# Minibinder variants against a Flavobacteriia outer membrane β-barrel protein

The target was an outer membrane protein beta-barrel domain-containing protein from Flavobacteriia.

Target sequence: MKNAIYLIFILFFSANLFAQKDSLQLGDRYAEDQLYTSISYAQLFNQPETISRSGFSYAFSIGFIKDITLNKKGNVSFALGVGYGFDFFNHNLKVEEFNNVTSFGDASSLTSNLFKSHNLEVPLELRWRTSTANKYSFWRVYGGVKLLYNLSNKFEFEENSTVFNYNNVNSYNQFQYGLTLSAGFDEFNINVFYSLSPIFENATFNGEDVNSGILKFGLIFYIL

Starting minibinder: SKEEQIEAIIQEAEGKMRIAREIAARFEREIIEGYERAVASGKLSEKEKKKAREDAIMRVQFVRIAKQFPIITVMNTMQQLIRDVRHQ

The two are predicted to dock like this:
Amino acid sequence: MKNAIYLIFILFFSANLFAQKDSLQLGDRYAEDQLYTSISYAQLFNQPETISRSGFSYAFSIGFIKDITLNKKGNVSFALGVGYGFDFFNHNLKVEEFNNVTSFGDASSLTSNLFKSHNLEVPLELRWRTSTANKYSFWRVYGGVKLLYNLSNKFEFEENSTVFNYNNVNSYNQFQYGLTLSAGFDEFNINVFYSLSPIFENATFNGEDVNSGILKFGLIFYIL
Amino acid sequence: SKEEQIEAIIQEAEGKMRIAREIAARFEREIIEGYERAVASGKLSEKEKKKAREDAIMRVQFVRIAKQFPIITVMNTMQQLIRDVRHQ
């Protein structure tokens, strides 16, 4: 626990060290190295038809992203990063595993049904930003894809005061990807993620394919 | 003077951080009041009330954590601007 807090503090301090270098080099590669962090509301979509809408869910990301300008003006660039993401879902699709077979059920009658995942993420972005009279004041629109590699997943529910949990279920799609869009001004940016790959592969519930995807909507912050 | 510029930068950053905290407090209040209205409606079973309470707790915790992100970002920008003034 304290190690995660110290890591966040160290990353914040490191971003300040990078900002201490040639901070006045306009349109320059100094802005190429960024710590990014995001926090989002998350929602599952394409759930099986009989499954009721899920409860409050959220996601967190932190990583490094390198910005490589594509033109002389510096207002169009490509970015490639690597980071870590955590997803938390309060949802109504029960997930169990017995003998390496993942099975699905309706969890709407349960008091608790949670899904957590830890992912390595690789964002790829095409970036556009405005030029301004102030080098720290600009609009941005960033679009692209995010590649995801699942490091772990956990499905947990409470039934009759007993907690059941299942880790790294067999049907969980280890490689996932989706579209990203970020837009904003200065410190304040919105971010959207829309999955293009399903969470589960080779999965059915009541004769219906389980093609659940993830939608995230939130804020993204770039720390130099 | 440099000192006046630095003081203005600090005051602007403090204002932005205060706004972030005020917005978060408003969201927290709205979440709590929404939960209270749902319980007061008399339309929820005991199981549904427990689920609604846990959902409201998670939403409040999320808002409390989420407000730190803009605060940290504003602090980072403030430090950068102060550094630039000192190196003029």

All structures and binding effects described here were predicted computationally, and none was measured.

## Round 1: K51Y

Lys51, on the binder's second helix, only grazed target Asn92, Ser108 and Leu110. Tyrosine was predicted to be neutral, so the starting design remained the reference. The ring brushed target Asn90 and Thr111, suggesting that the positive charge was dispensable.

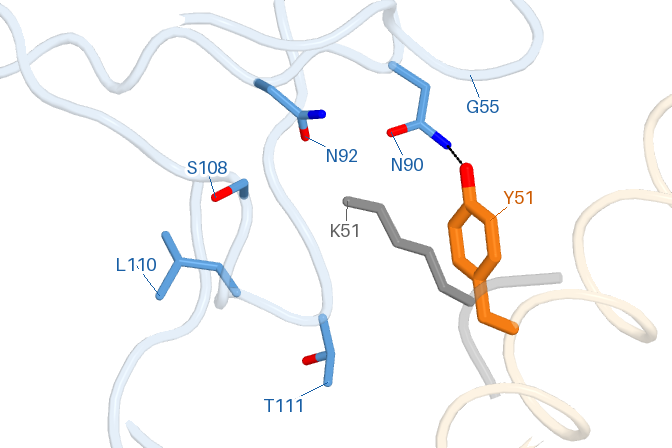
K51Y near target Asn90, Asn92 and Thr111, with the old side chain gray, the new one orange and target residues blue. Throughout, dashed lines are the polar contacts of just the one model drawn; only those that persist from model to model count as bonds in the text.

## Round 2: F62M/F69H

Midway along helix 2, binder Phe62 lay against target Ile39, Ser40, Phe56 and Tyr58, and binder Phe69 against target Thr37, Ile39, Phe60 and Phe221. Computed binding went down sharply. The variant could not be placed reliably. This largely hydrophobic surface probably suited phenyl rings better, though neither swap could be blamed individually.

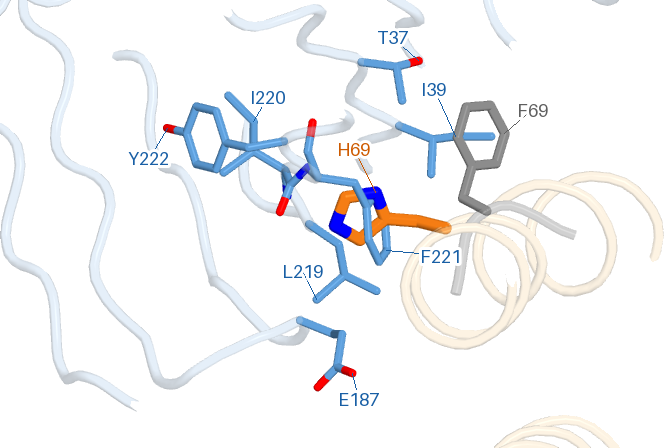
F69H overlaid on the reference pose, near target Thr37, Ile39 and Phe221.

## Round 3: K51E

This swap reversed the charge of binder Lys51, at the fringe of target Asn92, Ser108 and Leu110. The modelled interaction got much weaker, with no dependable pose. Since tyrosine had been tolerated, the added negative charge was the likely problem, although the contacts did not show why.

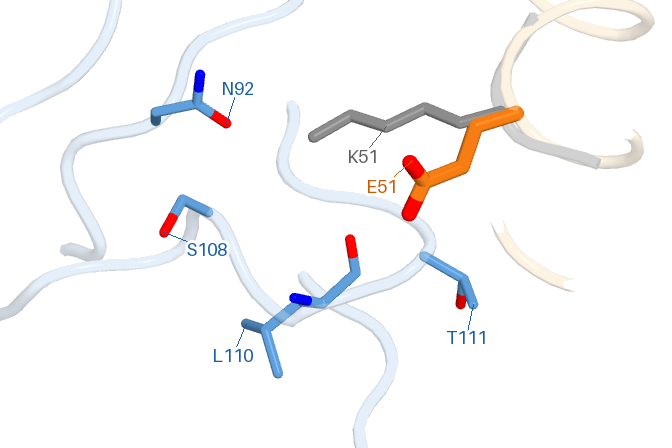
K51E overlaid on the reference pose, near target Asn92, Ser108 and Leu110.

## Round 4: F62Y

Binder Phe62 gained a hydroxyl on the ring facing target Ile39, Ser40, Phe56 and Tyr58. The result was a poorer predicted binder whose placement was uncertain. Burying a polar group without a hydrogen-bond partner may have been costly.

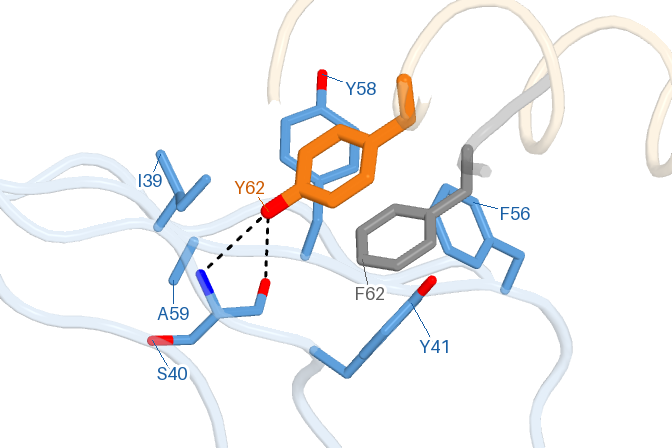
F62Y among target Ile39, Ser40, Phe56 and Tyr58.

## Round 5: D84I

Near the binder's C-terminus, Asp84 hydrogen-bonded to target Ser23. Isoleucine left computed binding about level and was not kept. It found no stable partner, and the binder shifted: its Lys50 reached target Thr111 and its Met58 reached target Tyr58 and Phe89, while its Thr73 and Thr77 lost packing against target Phe221 and Glu187, respectively. Gains and losses may have cancelled.

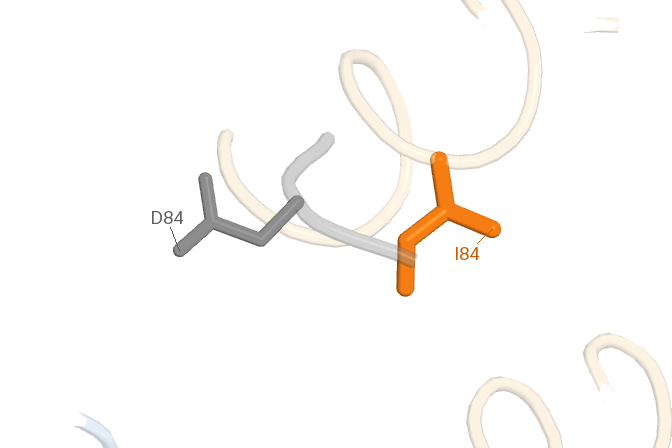
D84I with the old binder overlaid on the new pose and no target residue close enough to draw.

## Round 6: F62L

Leucine replaced the binder ring that nestled among target Ile39, Ser40, Phe56 and Tyr58. The swap was predicted to be strongly deleterious, and no trustworthy complex emerged. Hydrophobicity alone apparently could not replace a flat aromatic face.

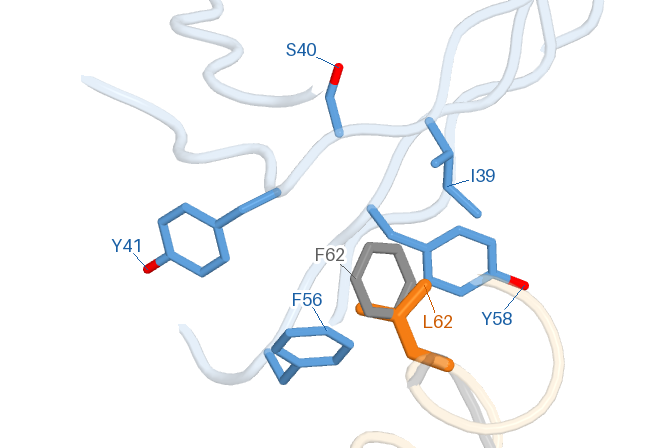
F62L overlaid on the reference pose, near target Ile39, Phe56 and Tyr58.

## Round 7: A66V

Binder Ala66, between Phe62 and Phe69 on the same helix face, touched target Ile39. With valine, the design was expected to be a weaker binder. Its pose was unresolved, but a β-branched side chain could have crowded this close approach or destabilized the helix.

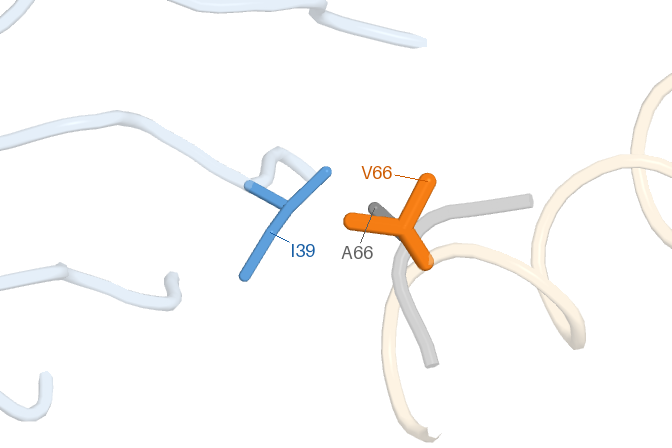
A66V beside target Ile39.

## Round 8: R59Y

Arg59, on binder helix 2, rested against target Phe56. Computed binding went far down with tyrosine, and the new contacts could not be assigned. A rigid ring perhaps could not lie along Phe56 as the flexible, cationic arginine had.

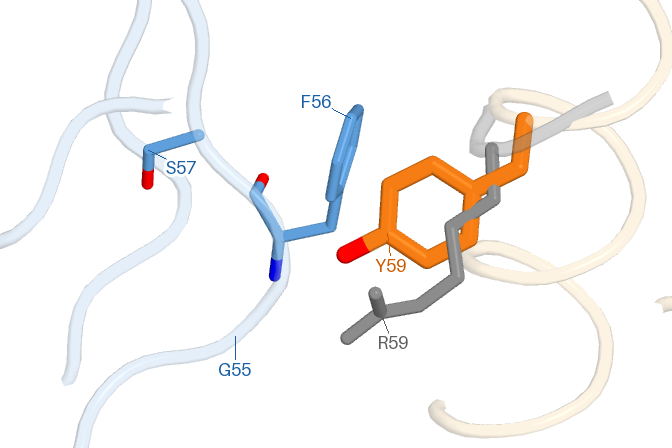
R59Y overlaid on the reference pose, near target Gly55, Phe56 and Ser57.

## Round 9: F62V

This swap shortened binder Phe62 where it met target Ile39, Ser40, Phe56 and Tyr58. The modelled interaction got weaker, leaving the geometry in doubt. Valine probably underfilled the site, though the contacts did not explain why it cost less than leucine.

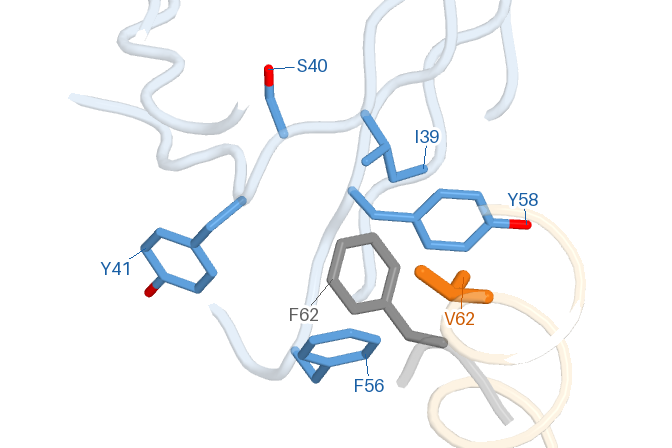
F62V among target Ile39, Phe56 and Tyr58.

## Round 10: D55Y/F69A

Binder Asp55 hydrogen-bonded to the backbone of target Phe56, while binder Phe69 covered target Thr37, Ile39, Phe60 and Phe221. The pair of swaps gave a much poorer predicted binder with no credible placement. Losing the hydrogen bond, the ring's packing or both could account for this.

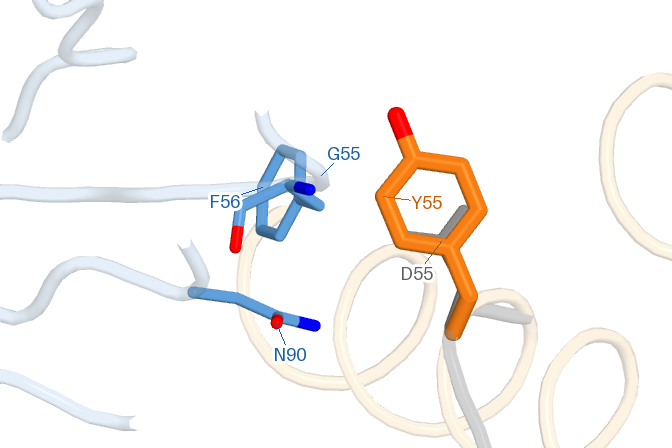
D55Y overlaid on the reference pose, near target Gly55, Phe56 and Asn90.

## Round 11: Q80L

Gln80, late in binder helix 2, made only glancing contact with target Ala19 and Tyr30. With leucine, computed binding went up, and this variant became the reference. Leu80 settled against target Tyr136, and in the shifted pose binder Lys16 added a salt bridge to target Asp186 and packing against Phe188. A nonpolar partner for the tyrosine ring likely helped, as may the repositioning.

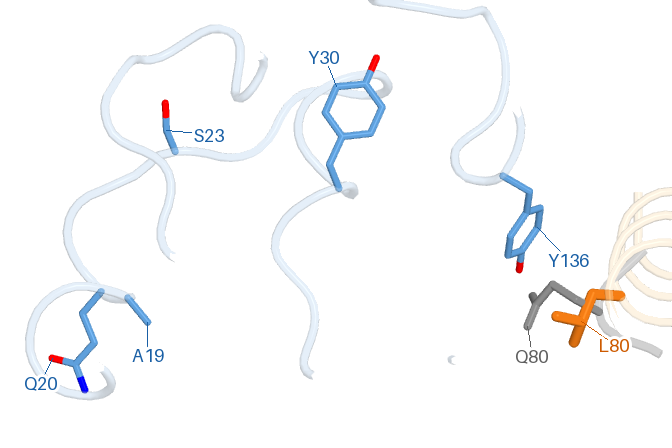
Q80L with target Ala19, Tyr30 and Tyr136.

## Round 12: K16E

Lys16, on binder helix 1, now formed salt bridges with target Asp186 and Glu187 and leaned on Phe188. Glutamate was predicted to be highly deleterious relative to the Q80L reference. No reliable pose was found, plausibly because attraction to the acidic loop had become repulsion.

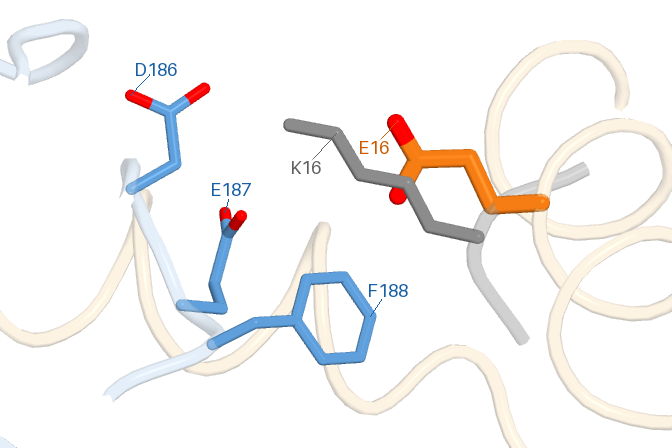
K16E overlaid on the reference pose, near target Asp186, Glu187 and Phe188.

## Round 13: K16I/T73H

Both binder residues faced the same target loop: Lys16 engaged Asp186, Glu187 and neighboring Phe188, and Thr73 touched Glu187. The modelled interaction got far weaker, and the arrangement was unclear. Lost salt bridges would fit the previous round, but crowding by histidine could also have contributed.

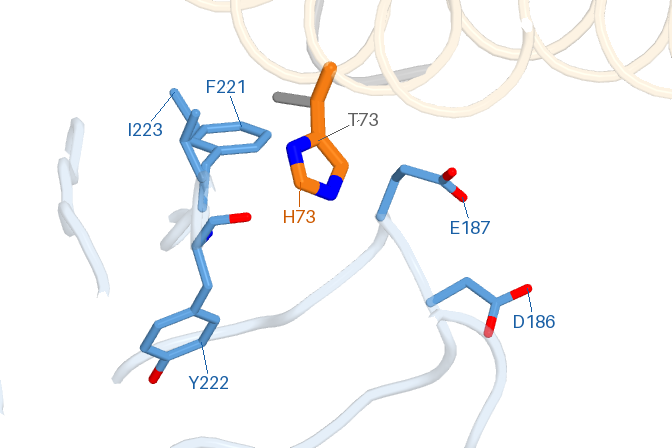
T73H overlaid on the reference pose, near target Glu187, Phe221 and Ile223.

## Round 14: M58F/L81F

On binder helix 2, Met58 contacted target Phe56 and Phe88, and Leu81 contacted target Tyr136. The variant was expected to be a much weaker binder. It could not be positioned with confidence. Either ring may have been too bulky or rigid, despite the aromatic neighbors.

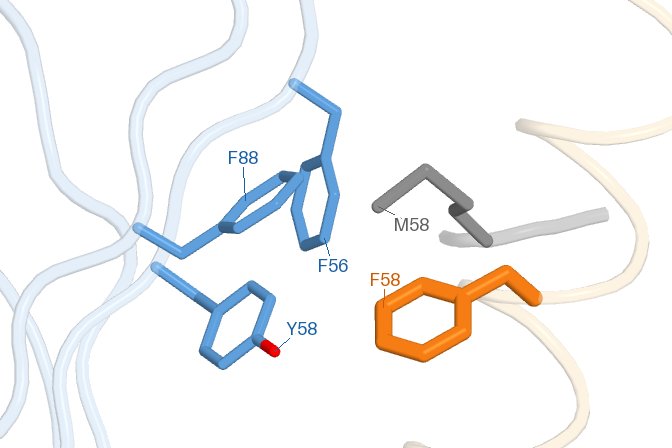
M58F overlaid on the reference pose, near target Phe56, Tyr58 and Phe88.

## Round 15: L81R

Binder Leu81, against target Tyr136, was next changed alone. Arginine was predicted to be beneficial and joined Q80L in the reference. It kept the Tyr136 contact as the pose moved, bringing binder Thr73 and Asn76 onto target Ile223 and binder Asp84 into a salt bridge with target Lys135. Arginine's long chain and cationic tip can both suit an aromatic ring, though the benefit may have come from these other contacts.

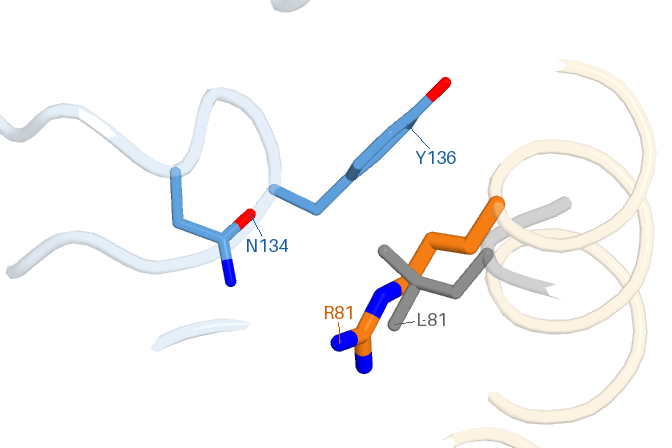
L81R beside target Asn134 and Tyr136.

## Round 16: K47L/P70F

Binder Lys47, early in helix 2, hydrogen-bonded to the backbone of target Ser109, and mid-helix Pro70 sat against target Phe188 and Phe221. Together the swaps gave a better predicted binder, and both were kept.

Leu47 lay against target Thr111, while Phe70 retained proline's partners and added target Glu187. The binder shifted, so its Ile65 replaced Ala66 against target Ile39, its Lys16 moved its packing from target Phe188 to Glu187, and its Thr73 left target Ile223. Exchanging a helix-disrupting proline for a large aromatic was a plausible source of the gain, but neither swap was tried alone.

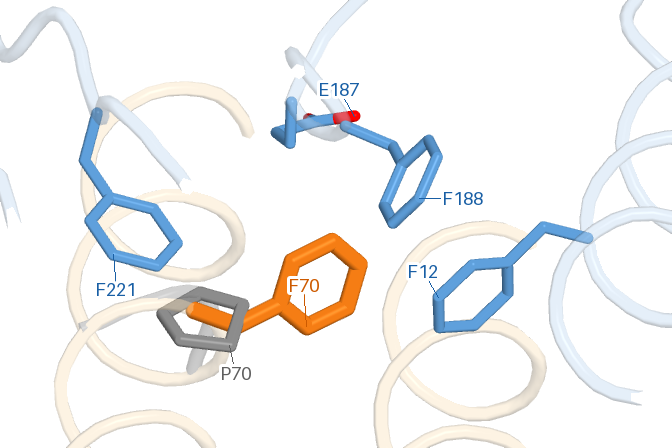
P70F near target Glu187, Phe188 and Phe221, with the old binder overlaid on the new pose.

## K47L/P70F/Q80L/L81R

The best design overall carried these swaps. It was a far better predicted binder than the start, with a confidently modelled interface.

Final sequence: SKEEQIEAIIQEAEGKMRIAREIAARFEREIIEGYERAVASGKLSELEKKKAREDAIMRVQFVRIAKQFFIITVMNTMQLRIRDVRHQ

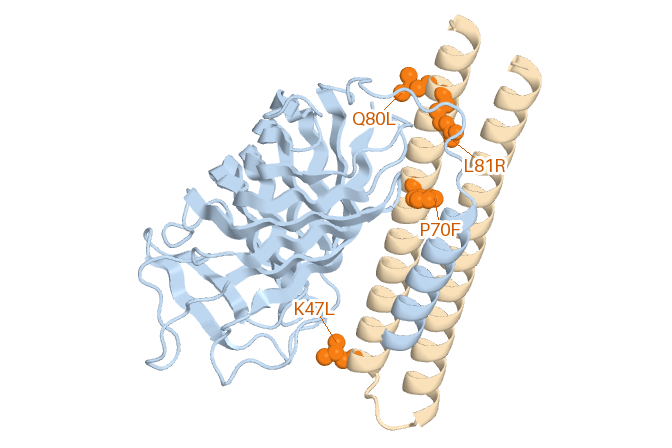
The final complex, with the target pale blue, the binder pale orange and the K47L/P70F/Q80L/L81R side chains as orange spheres.

## What this target wants from a binder

The predictions favored a long helix presenting phenylalanines to the target's hydrophobic strands. Binder Phe62, by target Ile39, Phe56 and Tyr58, had the clearest case, outperforming tyrosine, leucine and valine. Binder Phe69 and Phe70, by target Phe221, were supported only by paired swaps, as were binder Leu47, Asp55, Met58 and Thr73. Small Ala66 and flexible Arg59 were also worth keeping on this helix.

Around that core, the models preferred lysine at binder position 16 for target Asp186 and Glu187, and leucine at 80 and arginine at 81 for target Tyr136. Binder Asp84 was replaceable early on but later paired with target Lys135.

The predictions disfavored glutamate at binder positions 16 and 51, a hydroxylated or aliphatic residue at 62, valine at 66 and tyrosine at 59. Extra rings were no general route to stronger predicted binding: phenylalanines at 58 and 81 together fared badly even opposite aromatic target residues.